# Side-chain requirements of a minibinder against gluconokinase

The site on this Paenibacillaceae gluconokinase mixes exposed aromatic and methionine side chains with charges of both signs. A binder has to cover the nonpolar surface while compensating any polar groups that it cuts off from water. The starting design is a helical minibinder of 65 residues. All structures and binding effects described here are computed predictions, not measurements.

Target sequence: MAITVYVISGPAGAGKSTTSKTIAAKLPRSAHIEGDLVDRMVVGGYEMPWLSDYHTGLIWRNIESLTRNFVRERHDVVIDYVAFPHNARAIAEALRGQDVAVKYVVLVMKEDELLRRDALRAPEYRMGERCLAGLREIRESRPDDRHVLDTTEMTVEEAVEAILEGTNWIVEGSA

Starting binder sequence: MNKELLRLQYKFGLSSSEQRSIAEDIMRLMEEEGMTPEEVREELKEYKLAAEFFDVYMEEIEERR

Predicted starting complex, target first:
């Protein structure tokens, strides 16, 4: 059975972490790579990734290395980090020839739903309209519609099932 | 990196995607809407962690000049 690597992208509030954890928990042999943990491996000389092409590149190189290690040990891998189309292509290219399917899924939701969920958060964590900025940024990267999953009216379980069962998420091996 | 960023990330669990959303909105407001830092800070005053992140983010930008 082929190994699958899932690249789960999406703006803050769209459910990346919950969806990623649930996918990994349903797979019999799997790893969940939290991009935030990879980011925070750098301590001395830390730079915010959105201010540093160097640090952003290092995060993705480390994600690629970890992914290769888990794939070699026959784990499915769930990568949980904001990923644009070129990031997903780079992962697919890094794994070319290893009998690996790479699924790229961009979680989105309607703006009103993101705002509504934000308003339900504990007061100190509310971002207001800032929660829409991440959605706008991802949309501006123009992911192909076949990689986009609108979860506005889905439960986590429904989203996870769509991701596990769908073949439309698969990134072509040539990026 | 300043100690306030470490506090936001480790103590309050402010995710990279949350930080990214706040940073992107800050840049849009300043670059596209022409808002001053003071005007942006006023917009954020009701949003405690976003406002604290704004303060750290602006300090980081200043240090990179």

Binder helix 2 runs through the site, touching target Lys16, Asp36, Trp50, Arg121 and several residues from Met127 to Glu137. Helices 1 and 4 reach target patches around Met48 and Tyr125. All mutations are in the binder. Each mutant is built on and compared with the reference, the best design so far, and its mutations are carried forward only if it becomes the new reference.

## Helix 2 and the flanking contacts

Ser17Ala and Gln19Leu alter helix 2, where Ser17 touches target Ala12 and hydrogen-bonds to Lys16, and Gln19 lies against target Trp50. With these mutations, the predicted association seems to deteriorate. The contacts with Ala12 and Trp50 persist, but alanine cannot bond to Lys16, and helix 1 loses contacts with target Arg40 and Tyr46. The missing hydroxyl is one plausible cause.

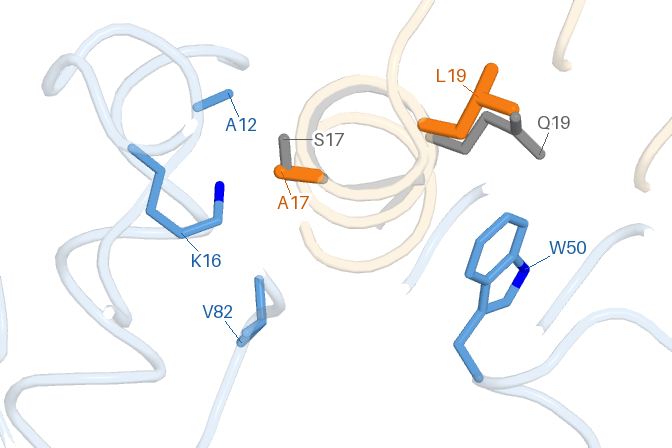
Ser17Ala and Gln19Leu, with old side chains in gray, new ones in orange, and target Ala12, Lys16, Trp50 and Val82 in blue. Here and below, any dashes link polar atoms that lie close in one sampled model; a bond that most other predictions lack is treated as absent in the text.

The next mutant combines Tyr10Ser, Leu49Lys and Phe53Trp. Tyr10 rests on target Arg40, Leu49 on target Glu124 and Tyr125, and Phe53 on target Met48 and Trp50. Following these mutations, computed binding is greatly reduced. Lys49 and Trp53 keep the same partners, whereas Ser10 and neighboring Gln9 let go of Arg40. A loosened helix 1 or the bulk of tryptophan may be responsible.

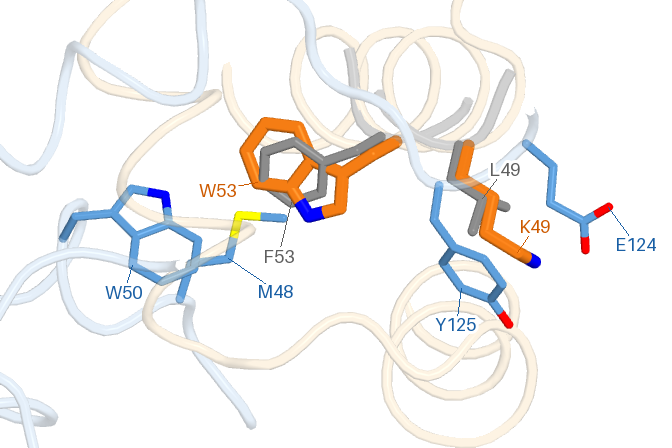
Leu49Lys and Phe53Trp beside target Met48, Trp50, Glu124 and Tyr125.

Gln19Lys and Lys48Pro replace residues that touch target Trp50 and Glu124, respectively. This mutant is predicted to bind worse. Both contacts survive, but helix 1 loses backbone hydrogen bonds to target Arg40 and Tyr125. Proline restricts the backbone at the start of helix 4 and may shift the fit, although the new charge at position 19 could also matter.

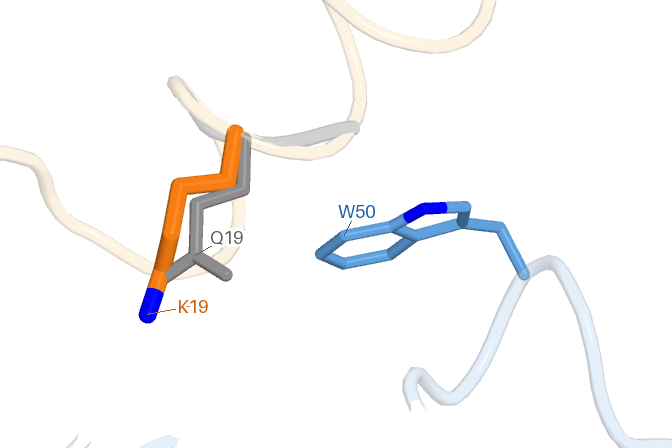
Gln19Lys next to target Trp50.

Gln19Ile changes the same Trp50 contact, while Tyr47Leu replaces a loop residue lying across target Arg126, Met127 and Gly128. With this pair, the modelled association deteriorates sharply. No reliable bound arrangement emerges, so the new contacts are unknown. Leucine may cover the target loop less well than a flat ring, and β-branched isoleucine may suit helix 2 poorly.

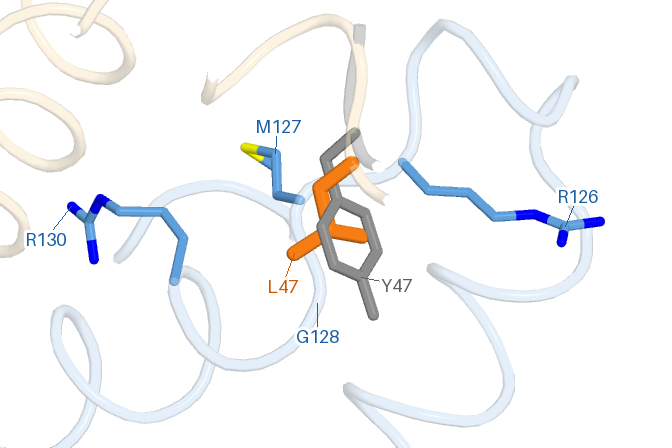
Tyr47Leu with target Arg126, Met127, Gly128 and Arg130.

Ser21Thr and Lys48Val affect a hydrogen bond to the backbone of target Gly134 and a contact with target Glu124, respectively. Following these mutations, predicted binding falls steeply. The binder again cannot be placed with confidence. Glycine lets a neighboring helix approach closely, so there may be no room for threonine's extra methyl group, but the valine cannot be excluded as a cause.

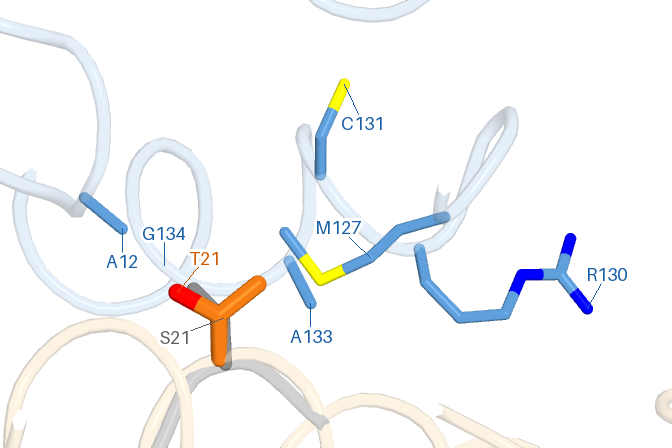
Ser21Thr among target Ala12, Met127, Arg130, Cys131, Ala133 and Gly134.

Ser16Met and Asp25Trp replace a serine hydrogen-bonded to target Asp36 and an aspartate salt-bridged to target Arg130. The mutant is expected to bind far worse. Its position on the target is uncertain. Large nonpolar groups in place of short polar ones probably sacrifice these pairings and crowd helix 2.

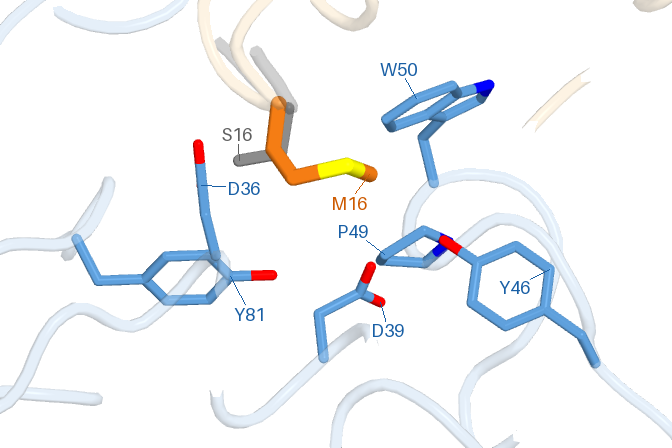
Ser16Met near target Asp36, Asp39, Tyr46, Trp50 and Tyr81.

## Around target Trp50, Tyr125 and Glu137

Ala23Phe and Glu24Arg lie midway along helix 2. Ala23 touches target Trp50, and Glu24 sits against target Ala133 and the like-charged Glu137. With these mutations, the predicted association seems to weaken. Arg24 forms a salt bridge with Glu137 and Phe23 additionally reaches target Met48, yet binder Gln9 and Tyr10 lose target Arg40. The larger side chains may gain local contacts at the expense of overall fit.

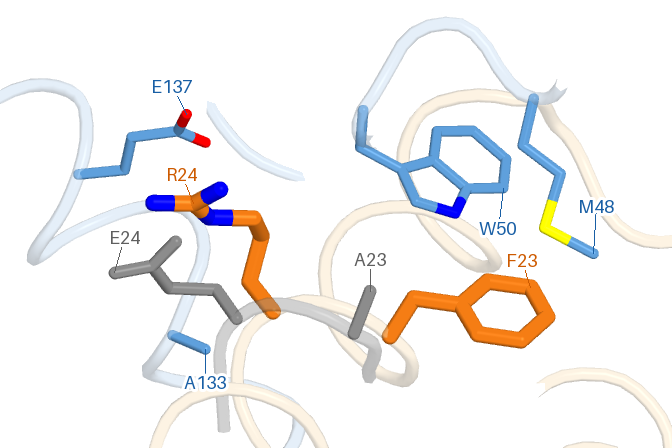
Ala23Phe and Glu24Arg with target Met48, Trp50, Ala133 and Glu137.

Phe12Tyr and Glu24Leu change a helix 1 ring resting on target Tyr125 and the same glutamate beside Glu137. Following these mutations, computed binding is enhanced, and the mutant becomes the reference. Leu24 covers target Ala133 and Glu137 without charge repulsion, a likely benefit. Tyr12 adds contact with target Glu124 but loses the backbone bond to Tyr125, and its contribution cannot be separated. Binder Gln9 and Tyr10 lose Arg40 here too, so that loss alone is unlikely to explain the earlier declines.

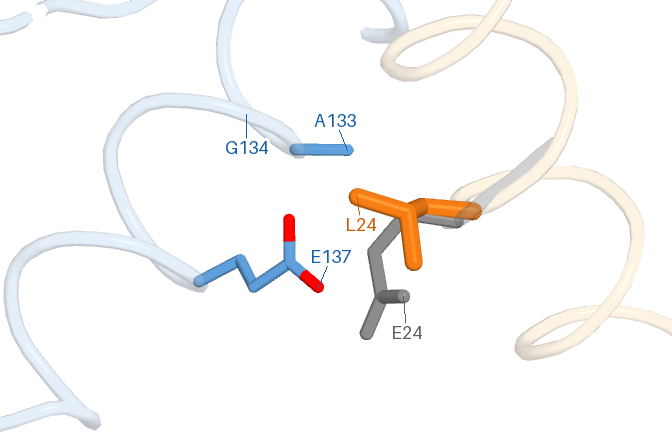
Glu24Leu facing target Ala133, Gly134 and Glu137.

Ala23Ser is paired with Leu49Lys. In the reference, Ala23 touches target Trp50, and Leu49 only grazes target Glu124, Tyr125 and Met127. This mutant is predicted to bind better and becomes the reference. Ser23 adds a hydrogen bond to Trp50 with little extra bulk. Lys49 bonds to the Tyr125 backbone and lies along Tyr125 and Met127, despite nearby target Arg121. These bonds plausibly explain the gain, although Leu49Lys also appeared in a much poorer mutant and may depend on its context.

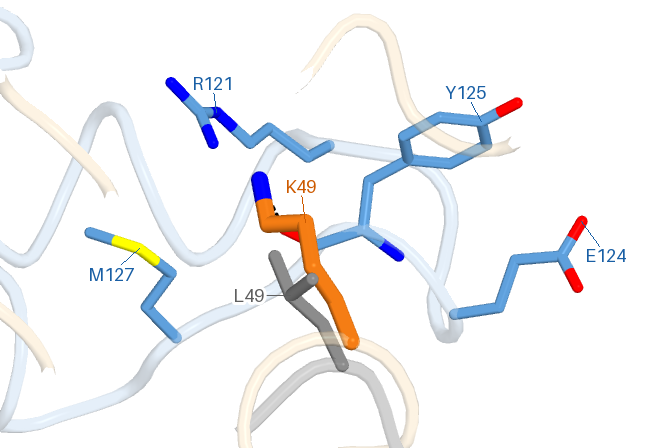
Leu49Lys amid target Arg121, Glu124, Tyr125 and Met127.

Glu18Gln and Leu24Phe replace the salt-bridge partner of target Arg121 and the leucine over target Ala133 and Glu137. With both mutations, the modelled association seems to deteriorate. Gln18 still touches target Ala12 and Met127 but forms no ion pair, while Phe24 trades Ala133 for target Trp50. Binder Ser16 also loses hydrogen bonds to target Asp36 and Asp39. Either the lost charge or the larger ring could account for the decline.

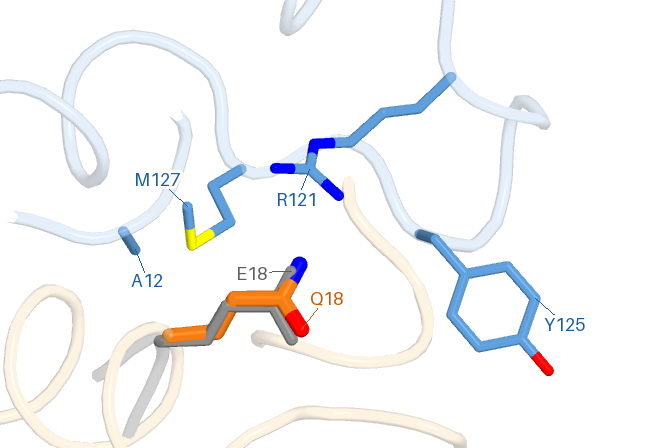
Glu18Gln with target Ala12, Arg121, Tyr125 and Met127.

Tyr12Arg, Gln19Leu and Ile61Ala span three helices. Tyr12 contacts target Glu124 and Tyr125, Gln19 target Trp50, and Ile61 target Leu51. Following these mutations, predicted binding is reduced. Leu19 keeps Trp50, but Arg12 scarcely reaches Tyr125, Ala61 has no stable partner, and binder Lys49 loses its bond to Tyr125. Thinner packing on the flanks is a reasonable explanation.

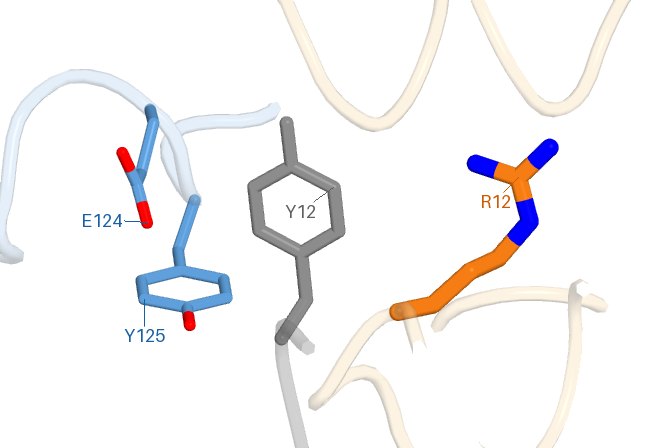
Tyr12Arg beside target Glu124 and Tyr125.

## The charged rim and the central helix

Arg28Glu and Leu29Lys alter helix 2 residues that have no persistent target contact in the reference. The mutant is predicted to bind about equally well and is not retained. Glu28 forms a salt bridge with target Arg136, while Lys29 brings positive charge near target Arg130. The attraction and repulsion may cancel.

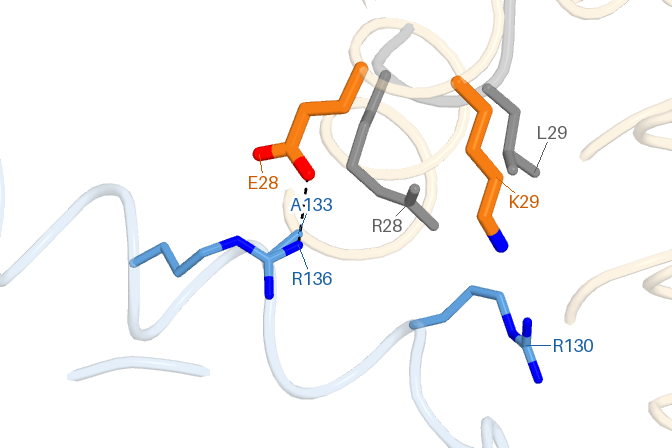
Arg28Glu and Leu29Lys near target Arg130, Ala133 and Arg136.

Ser15Lys and Tyr47Ala both fall in loops. Ser15 brushes target Asp36, and Tyr47 spans target Arg126, Met127, Gly128 and Arg130. With these mutations, the computed association seems to weaken. Ala47 retains only Met127, Lys15 makes merely glancing contacts, and binder Ser16 loses hydrogen bonds to target Asp36 and Asp39. Together with the mutant containing Tyr47Leu, this suggests that the broad ring is useful.

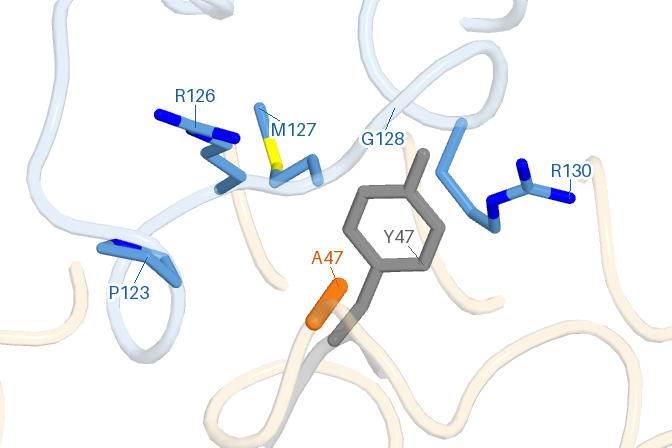
Tyr47Ala against target Pro123, Arg126, Met127, Gly128 and Arg130.

Leu24Ile comes with Glu60Arg and Arg64Trp in helix 4. Leu24 covers target Ala133 and Glu137, Glu60 touches target Met48, and Arg64 pairs with target Glu47 and bonds to the target Leu51 backbone. Following these mutations, predicted binding is greatly reduced. Ile24 keeps its partners and Arg60 bonds to the target Tyr46 backbone, but Trp64 only skims Glu47, and binder Ser16 again loses hydrogen bonds. Removal of the Arg64 interactions is a likely contributor, though it is not isolated.

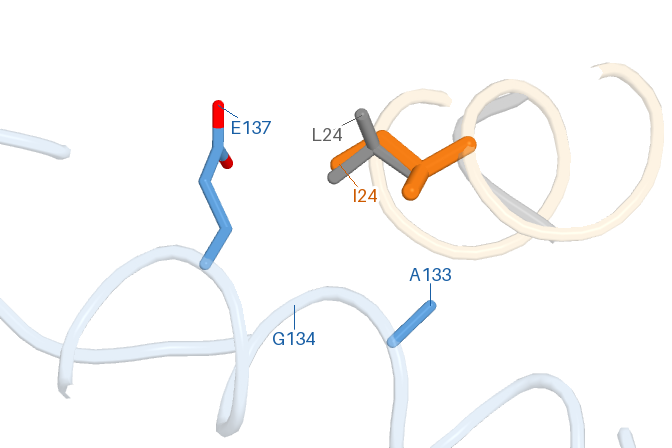
Leu24Ile over target Ala133, Gly134 and Glu137.

Glu18Met, Arg20His and Phe53Leu replace the salt-bridge partners of target Arg121 and Glu137 and a ring on target Met48, respectively. Arg20 also lies against target Trp50 and Phe84. This mutant is expected to bind far worse. Met18 touches Arg121 without balancing its charge, His20 hydrogen-bonds to Glu137 but no longer reaches Phe84, and Leu53 hardly meets Met48. Lost ion pairs and reduced packing probably act together.

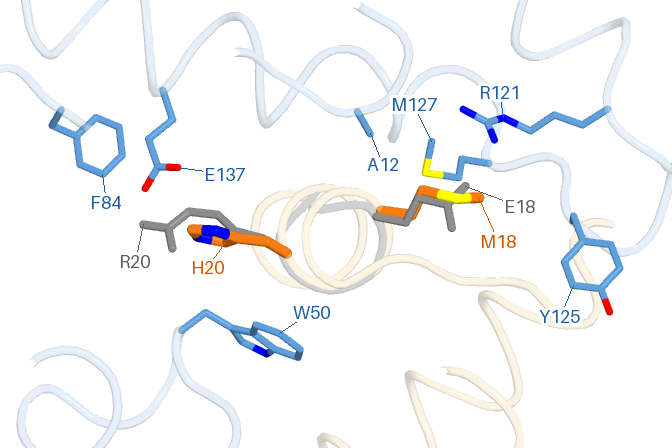
Glu18Met and Arg20His with target Trp50, Phe84, Arg121, Met127 and Glu137.

Arg28Glu and Leu29Lys return, now with Leu44Met in helix 3. Of the old residues, only Leu44 steadily touches the target, at Arg130. With these mutations, the predicted association seems to improve, and the mutant becomes the reference. Glu28 again pairs with target Arg136, and Lys29 now pairs with target Glu129 while remaining near Arg130. Met44 keeps the Arg130 contact, although binder Asp25 loses its salt bridge there. Because the other two mutations were neutral together, Leu44Met makes the difference in this background, perhaps because its flexible chain lets the surrounding charges rearrange.

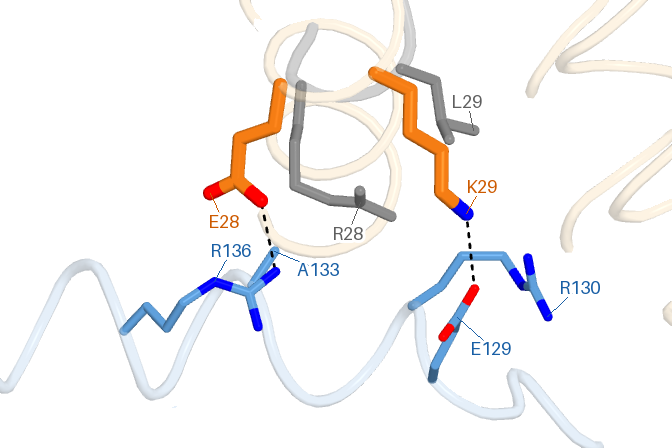
Arg28Glu and Leu29Lys near target Glu129, Arg130, Ala133 and Arg136.

Gln9Glu, Ser17Val and Arg20Pro affect helices 1 and 2. Gln9 lightly touches target Arg40, Ser17 bonds to target Lys16, and Arg20 lies along target Trp50, Val82 and Phe84 while pairing with Glu137. Following these mutations, computed binding is greatly reduced. No dependable complex is obtained. Proline lacks both arginine's charge and the backbone NH needed within a helix, so disruption of helix 2 is plausible, as is loss of the Lys16 bond.

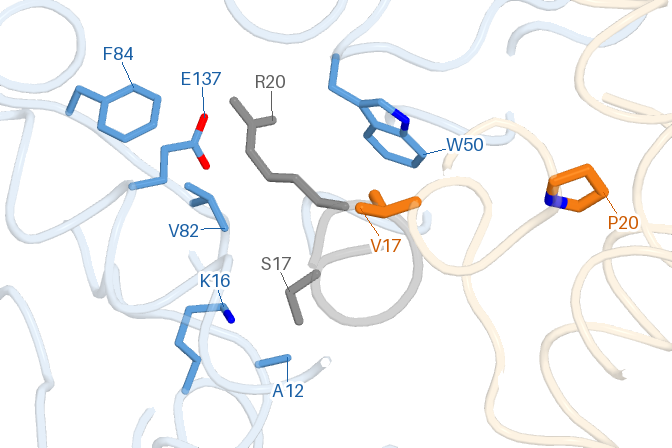
Ser17Val and Arg20Pro, overlaid on the reference pose, with target Ala12, Lys16, Trp50, Val82, Phe84 and Glu137.

## The interface as a whole

The best design carries Phe12Tyr, Ala23Ser, Glu24Leu, Arg28Glu, Leu29Lys, Leu44Met and Leu49Lys. It is predicted to bind far better than the starting design, and its interface is modelled with confidence.

Final binder sequence: MNKELLRLQYKYGLSSSEQRSISLDIMEKMEEEGMTPEEVREEMKEYKKAAEFFDVYMEEIEERR

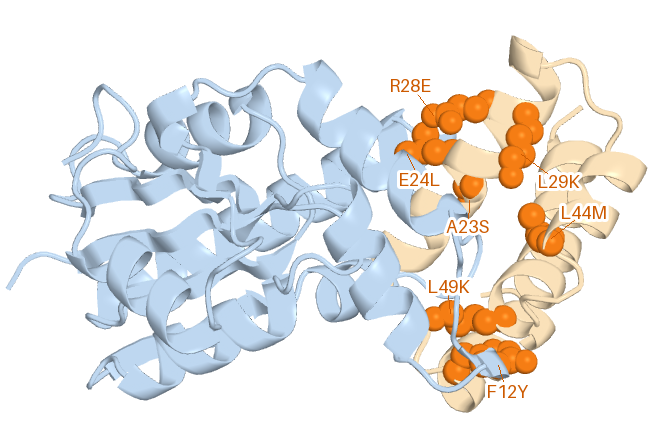
The final complex, with the target in pale blue, the binder in pale orange, and side chains that differ from the start as orange spheres.

Because the mutations come in groups, most preferences at single positions are inferences. The predictions favor an interface carried by helix 2, with small polar residues where it approaches the target closely. Binder serines 16, 17, 21 and 23 hydrogen-bond, respectively, to target Asp36, Lys16, the backbone around Gly134, and Trp50. Binder Glu18 and Arg20 supply countercharges for target Arg121 and Glu137 while also covering nonpolar surface. Leucine is favored at binder position 24, and glutamine at 19, although the contacts do not explain the latter.

On the flanks, the predictions favor aromatic binder residues at 12, 47 and 53, against target Tyr125, Met127 and Met48, respectively. They also favor binder Lys49 at the target Tyr125 backbone and Arg64 opposite target Glu47. Binder Glu28 and Lys29 complement target Arg136 and Glu129, with a predicted gain only when accompanied by Met44.

The predictions disfavor mutants that put bulky or branched residues at the serine positions, remove the charges at 18, 20 or 64, shrink Tyr47, or place proline inside helix 2. Added salt bridges are favored only where the surrounding side chains and overall fit appear to accommodate them.